# Substitutions in a minibinder against the ATRR carrier domain

A binder for this site on the carrier domain of glycine betaine reductase ATRR, from Emericella nidulans, had to suit a chemically mixed surface. Exposed nonpolar side chains lay beside a serine, a histidine and charges of both signs. Covering nonpolar groups is generally favorable, whereas taking water away from polar ones is costly unless they find new partners.

Target sequence: KEDPIGIEDIAAIWAVALKVPKATLKPEDNFFDLGGHSLSIADLSSRLSRKFGFRIPIVRLAENSTLSGHLDTVRAIR

Starting binder sequence: AKENKPRRAKRLLKMFAKSLEKIKKQGSFEKFKVAIEIFLNVLIEIFGDDPDGQEARRLLRETKRAKTIEELDELSRKVDEIVMNA

All structures and binding outcomes described here were predicted by computation, not measured.

The 86-residue binder faced the target with two helices. Helix 1 lay against target Phe32, His37, Ser38, Leu39, Ala62 and Glu63, while helix 2 met target Leu39, Ala42, Arg55, Ile58 and Val59. Every substitution was made in the binder, and each variant was built from and compared with the best design so far, initially the starting design.

1. Leu12Phe and Ser19Val, both in helix 1, together reduced predicted binding. Binder Leu12 had rested against target Ala62 and Glu63, and binder Ser19 had touched target His37 and hydrogen-bonded to the backbone and side chain of Ser38. The variant could not be placed reliably on the target, so its contacts were unknown. Added bulk or the missing hydroxyl could have been responsible, and neither substitution was kept.

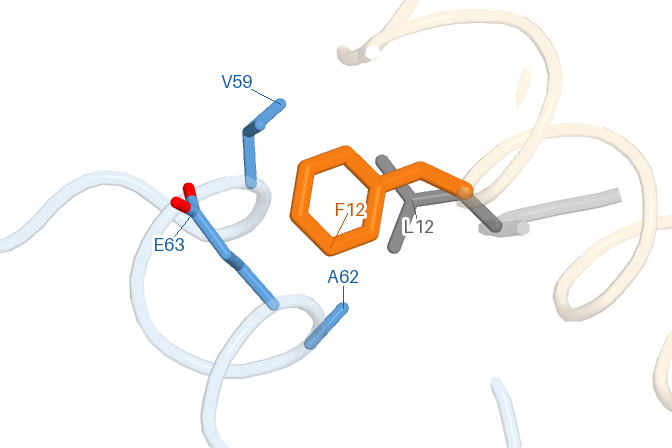
Leu12Phe is shown with the old side chain gray, the new one orange, and target Val59, Ala62 and Glu63 blue. Throughout, dashed lines are the polar contacts of just the one model drawn; a bond that most other predictions lack is treated as absent in the text.

2. With Ala35Thr and Val42Ala in helix 2, the target was predicted to be engaged less well. Binder Ala35 had only grazed target Ser38 and Leu39, whereas binder Val42 had nestled against target Ile58 and Val59. No dependable complex emerged. Alanine may have left a gap, or branched threonine may have crowded its neighbors. Both were dropped.

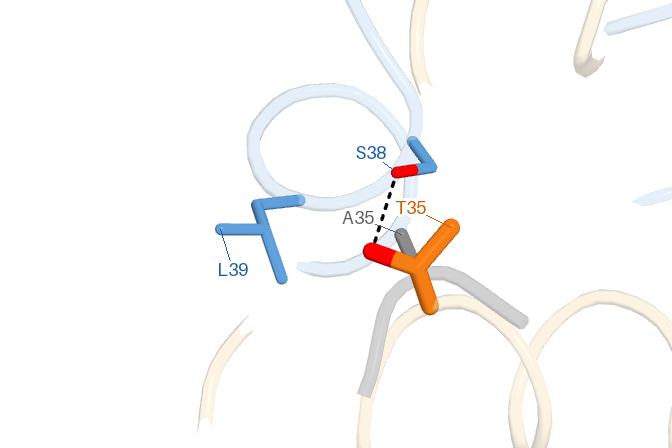
Ala35Thr is shown beside target Ser38 and Leu39.

3. The pairing of Met15Val and Ser19Val in helix 1 was computed to destabilize binding. Binder Met15 had lain against target Phe32, and binder Ser19 had supplied hydrogen bonds to target Ser38. Valine has neither methionine's reach nor serine's hydroxyl, but the binding geometry was uncertain and the effects could not be separated. The pair was discarded.

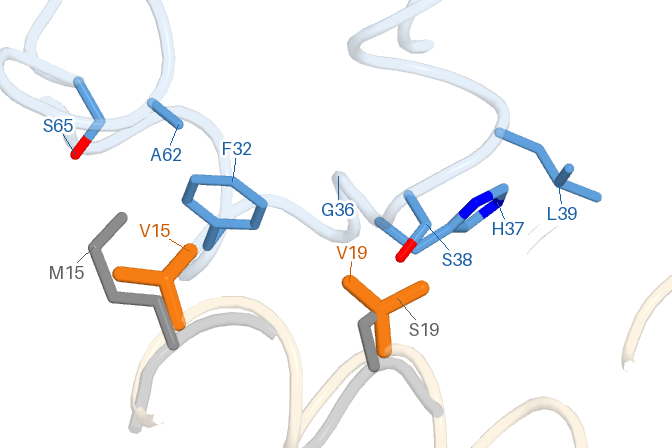
Met15Val and Ser19Val are laid onto the earlier design's pose, near target Phe32, His37, Ser38 and Ala62.

4. The modelled effect of Glu45Ala on binding was a reduction. From helix 2, binder Glu45 had formed a salt bridge with target Arg55 and leaned on Val59. Alanine is short and uncharged, and the variant found no convincing placement, suggesting that the charge, the packing or both were useful. Glutamate stayed.

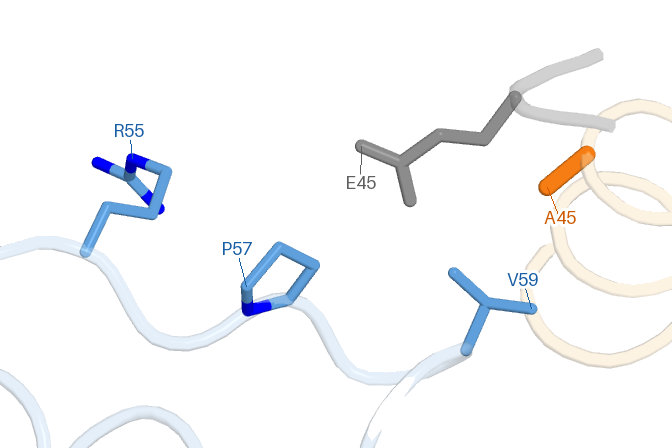
Glu45Ala is shown with target Arg55, Pro57 and Val59.

5. With Ser19Leu alone, the binder was expected to hold the target less well. This helix 1 serine had sat against target His37 while hydrogen-bonding to Ser38. No trustworthy contacts were obtained for leucine, but a larger, nonpolar side chain probably suited this polar spot poorly. Serine was retained.

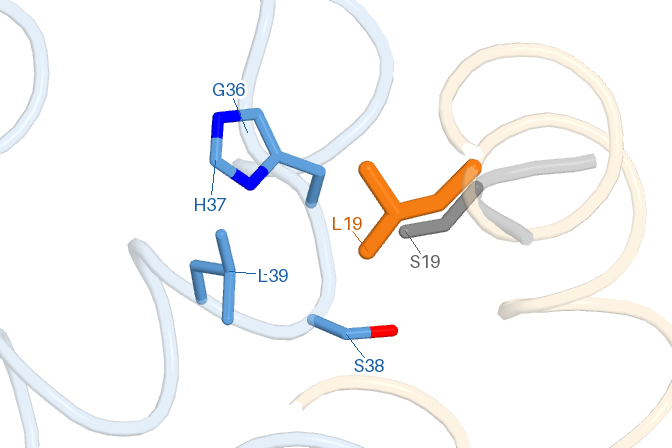
Ser19Leu is laid onto the earlier design's pose, beside target Gly36, His37, Ser38 and Leu39.

6. Ile23Ser, in helix 1, was predicted to be destabilizing for binding. Binder Ile23 had joined Lys31, Val34 and Ile38 of helix 2 around target Leu39. The serine variant had no well-defined bound position. A small polar residue plausibly left that leucine less covered, and the substitution was not kept.

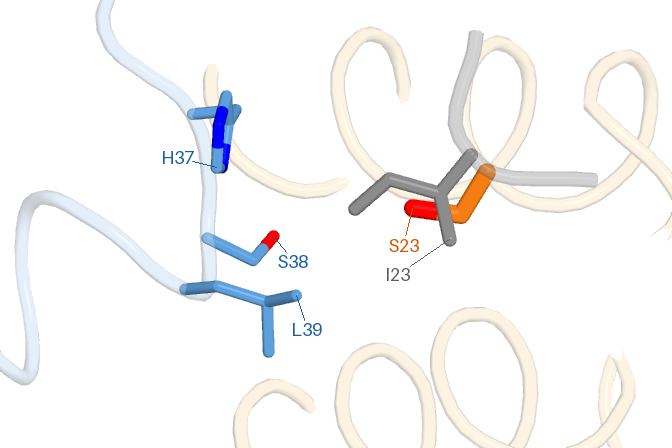
Ile23Ser is laid onto the earlier design's pose, near target His37, Ser38 and Leu39.

7. The joint effect of Lys31Ile and Glu45Val, in helix 2, was a fall in computed binding. Binder Lys31 had lain along target Leu39, and binder Glu45 had contacted target Arg55 and Val59. The new interface was unresolved. Losing the salt bridge would fit the result for Glu45Ala, although Lys31Ile may also have contributed. The starting design remained the best design so far.

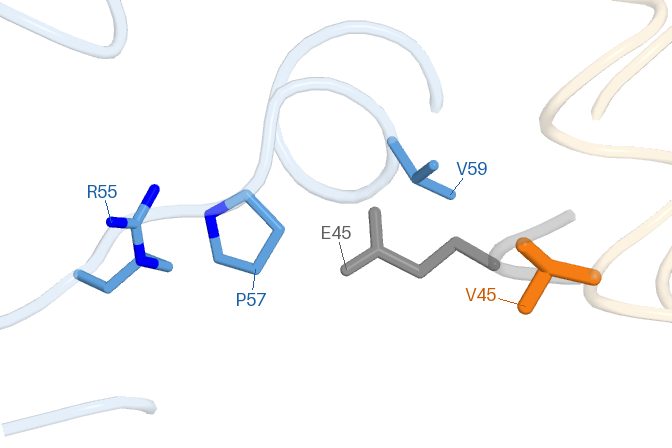
Glu45Val is shown with target Arg55, Pro57 and Val59.

8. With Met15Pro in helix 1 and Thr68Ser in a loop, the target was predicted to be engaged better. Proline kept methionine's contact with target Phe32, while binder position 68 made no lasting target contact before or after. Binder Phe16 gained packing against target Phe32 and Ile41. However, binder Ser19 lost its hydrogen bond to the target Ser38 side chain, and binder Glu3 approached the like-charged target Glu63. Proline often bends a helix and may have adjusted the fit here, but neither substitution was tested alone. Both were carried forward.

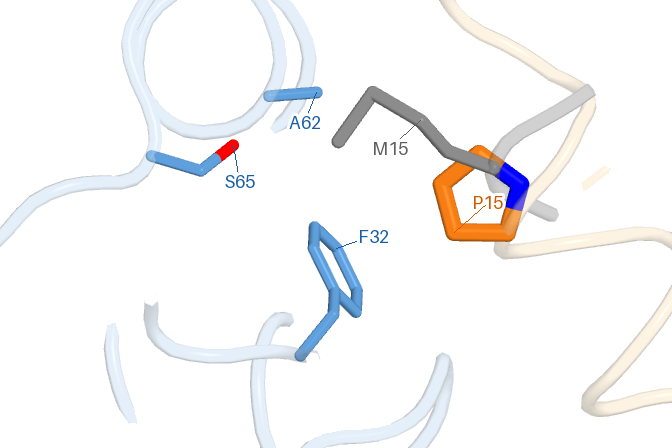
Met15Pro is shown with target Phe32, Ala62 and Ser65.

9. Val34Phe, in helix 2, was computed to destabilize binding greatly. Binder Val34 had sat against target Leu39, and with phenylalanine no credible complex was found. The ring may have been too large for a space shared with other binder side chains. Valine was kept.

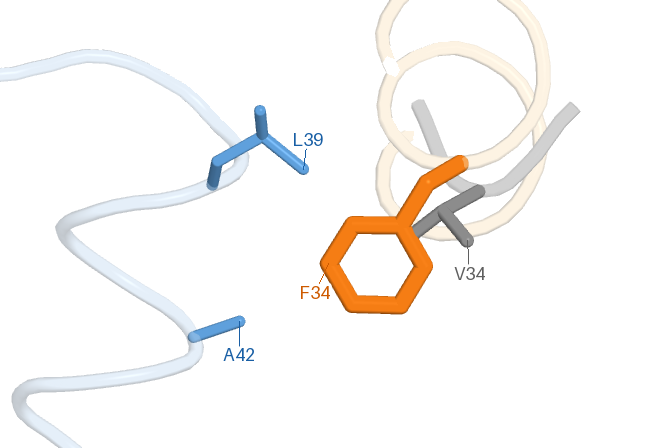
Val34Phe is shown beside target Leu39 and Ala42.

10. The predicted effect of Arg11Gln was a large reduction in binding. Binder Arg11, in helix 1, had formed a salt bridge with target Glu63. Glutamine can hydrogen-bond but carries no charge, and the variant's placement was unreliable. Less positive charge near that glutamate was one possible cause. Arginine stayed.

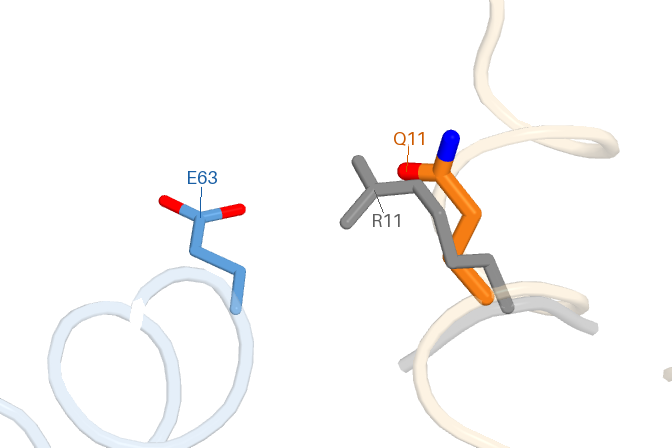
Arg11Gln is shown with target Glu63.

11. With Arg8Ala in place, modelled engagement of the target was far worse. Binder Arg8, a helical turn from Arg11, had also paired with target Glu63. Alanine removed both the charge and the reach needed for that salt bridge, which probably explained why no clear bound arrangement remained. The substitution was set aside.

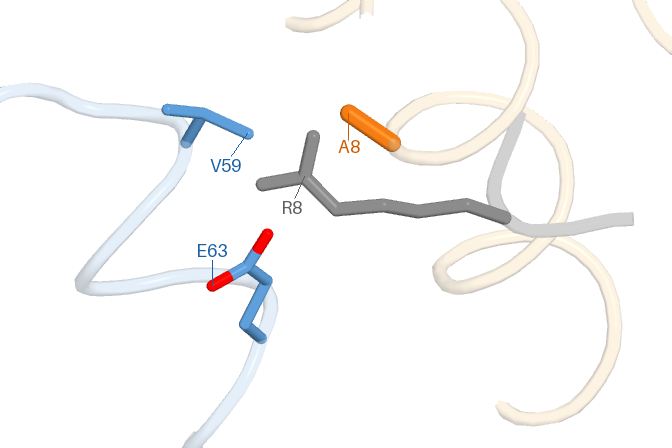
Arg8Ala is shown with target Val59 and Glu63.

12. Phe16Tyr, in helix 1, was strongly destabilizing for predicted binding. Binder Phe16 had been lodged among target Phe32, Ser38, Ile41, Ile58 and Ala62. Tyrosine adds only a hydroxyl, yet the variant could not be positioned with confidence. This largely nonpolar pocket likely lacked room or a hydrogen-bond partner for the added group. Phenylalanine was retained.

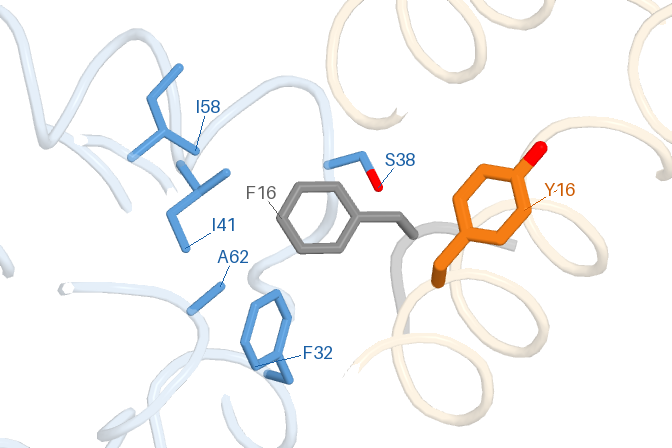
Phe16Tyr is shown among target Phe32, Ser38, Ile41, Ile58 and Ala62.

13. Arg8Val in helix 1 and Ala35Glu in helix 2 together reduced computed binding sharply. Valine could not replace arginine's salt bridge to target Glu63, and glutamate put a long, charged group where alanine had just brushed target Ser38 and Leu39. The new contacts were undetermined. Given the result for Arg8Ala, losing arginine might have sufficed, leaving the role of Ala35Glu open. Neither was kept.

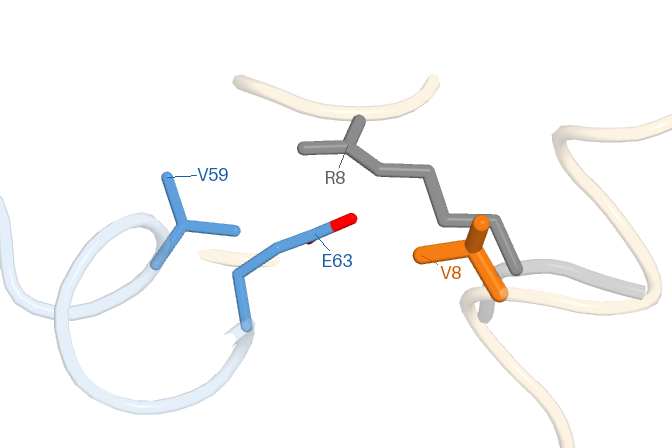
Arg8Val is laid onto the earlier design's pose, near target Val59 and Glu63.

14. With Ile82Leu in helix 4, the target was predicted to be engaged far better. Neither side chain made steady contact with the target. Elsewhere, binder Ser19 regained its hydrogen bond to the target Ser38 side chain, binder Ile23 reached target His37, and binder Glu3 no longer lay close to target Glu63. Meanwhile, binder Arg11 lost its salt bridge and binder Phe16 its contact with target Phe32. These mixed changes did not explain so large a gain, which may have come indirectly from the binder's own packing. This variant became the best design so far.

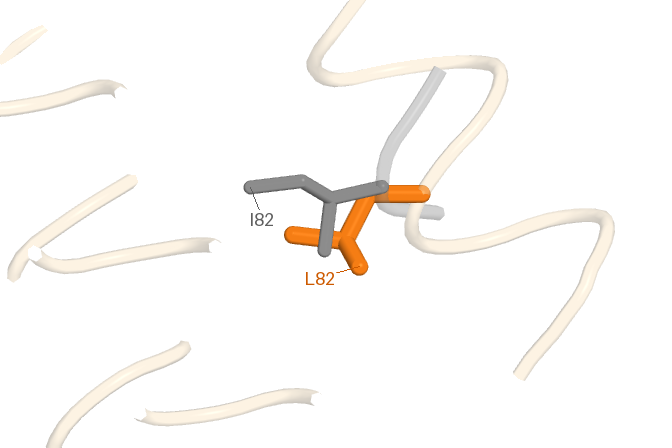
Ile82Leu is shown with no target residue close enough to be drawn.

15. Ser19Tyr was modelled as severely destabilizing for binding. The helix 1 serine had touched target His37 and hydrogen-bonded to Ser38, whereas tyrosine yielded no reliable complex. Tyrosine has a hydroxyl too, but at the far end of a bulky ring. Together with the leucine and valine variants, this suggested a need for a side chain both small and polar. Serine stayed.

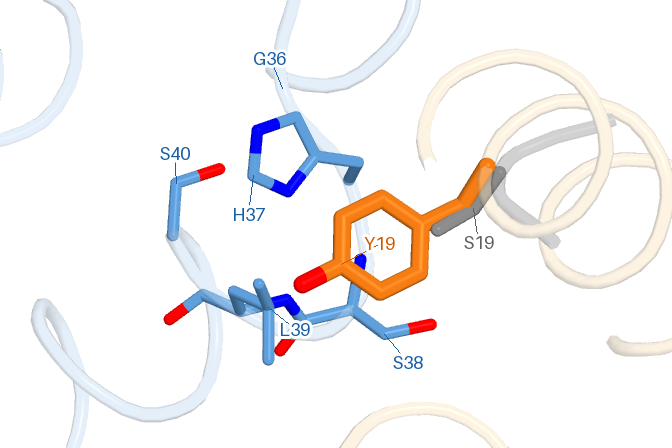
Ser19Tyr is laid onto the earlier design's pose, beside target His37, Ser38 and Leu39.

16. The effect of Ile23Phe on predicted binding was a large improvement. Like isoleucine, this helix 1 phenylalanine packed against target His37 and Leu39. Its broad ring plausibly covered them more fully, consistent with the loss seen for Ile23Ser. Binder Ser19 shifted its packing from target His37 to Ser38, giving up the hydrogen bond to that serine's side chain while keeping the one to its backbone. The substitution was carried forward.

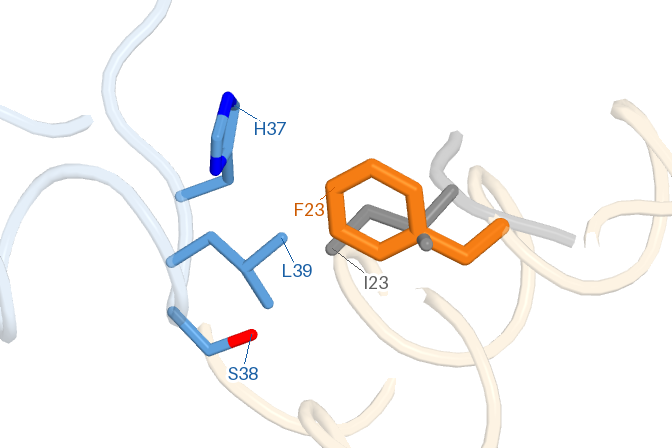
Ile23Phe is shown with target His37, Ser38 and Leu39.

17. With Ile38Lys in helix 2, the binder was expected to hold the target far less well. Binder Ile38 had pressed against target Ser38, Leu39 and Ala42. The lysine variant's position on the target was uncertain, but burying a charge on this mostly nonpolar patch was probably costly. Isoleucine was kept.

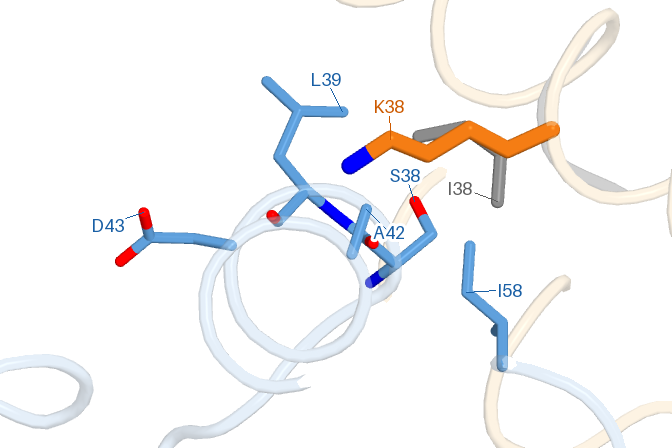
Ile38Lys is laid onto the earlier design's pose, near target Ser38, Leu39, Ala42 and Asp43.

18. Ala35Ser, in helix 2, was computed to be roughly neutral for binding. Like alanine, serine only skimmed target Ser38 and Leu39. Binder Arg11 recovered its salt bridge to target Glu63 and binder Phe16 its contact with target Phe32, but binder Glu3 again neared target Glu63 and binder Lys22 lost contact with target His37. The position appeared to tolerate another small residue without benefit, so alanine remained.

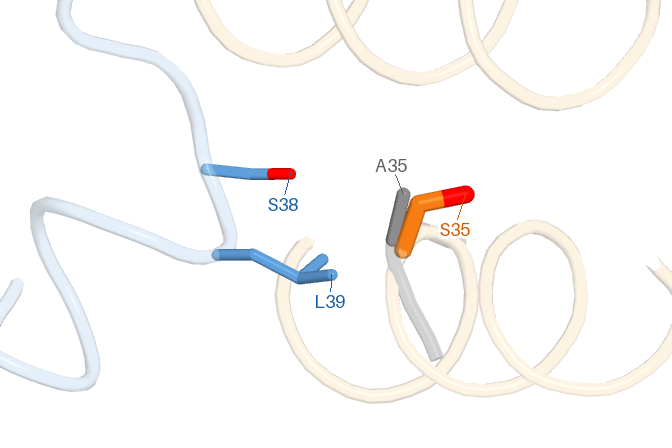
Ala35Ser is shown beside target Ser38 and Leu39.

The best design overall was variant 16, which carried Met15Pro, Ile23Phe, Thr68Ser and Ile82Leu. It was predicted to bind far better than the starting design, and its interface was modelled with confidence.

Final binder sequence: AKENKPRRAKRLLKPFAKSLEKFKKQGSFEKFKVAIEIFLNVLIEIFGDDPDGQEARRLLRETKRAKSIEELDELSRKVDELVMNA

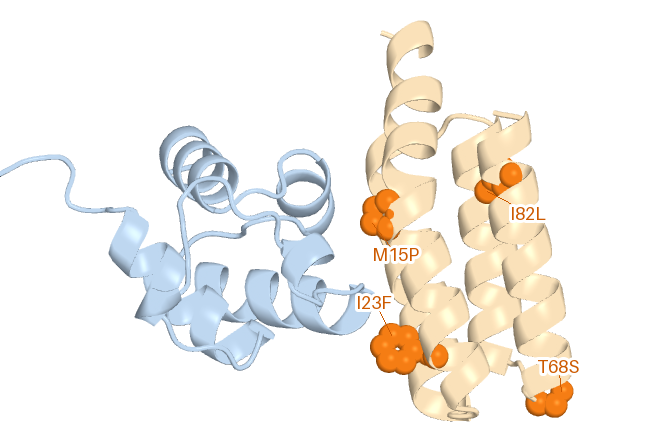
The whole final complex is shown with the target pale blue, the binder pale orange and the side chains that differ from the start as orange spheres.

Against this target, the predictions favored a closely fitted nonpolar center. Binder Phe16 lay against target Ser38 and Ala62, and an aromatic ring at binder position 23 covered target His37 and Leu39. The binder's aliphatic Val34 and Ile38 also met target Leu39, while its Val42 and Ile46 met target Val59. Binder Pro15, against target Phe32, was favored only in company with Ser68, and the gain with Leu82 indicated that positions away from the interface could matter too.

Around that center, the predictions favored matched polar groups: a small serine at binder position 19 for the backbone of target Ser38, glutamate at 45 for target Arg55, and arginine at 8 for target Glu63. Arginine was also preferred to glutamine at 11, although its salt bridge was absent from the final model. The changes to avoid, on these predictions, were removing those charges, adding bulk at binder positions 19 or 34, placing a small polar residue at 23, and introducing a hydroxyl at 16 or a positive charge at 38.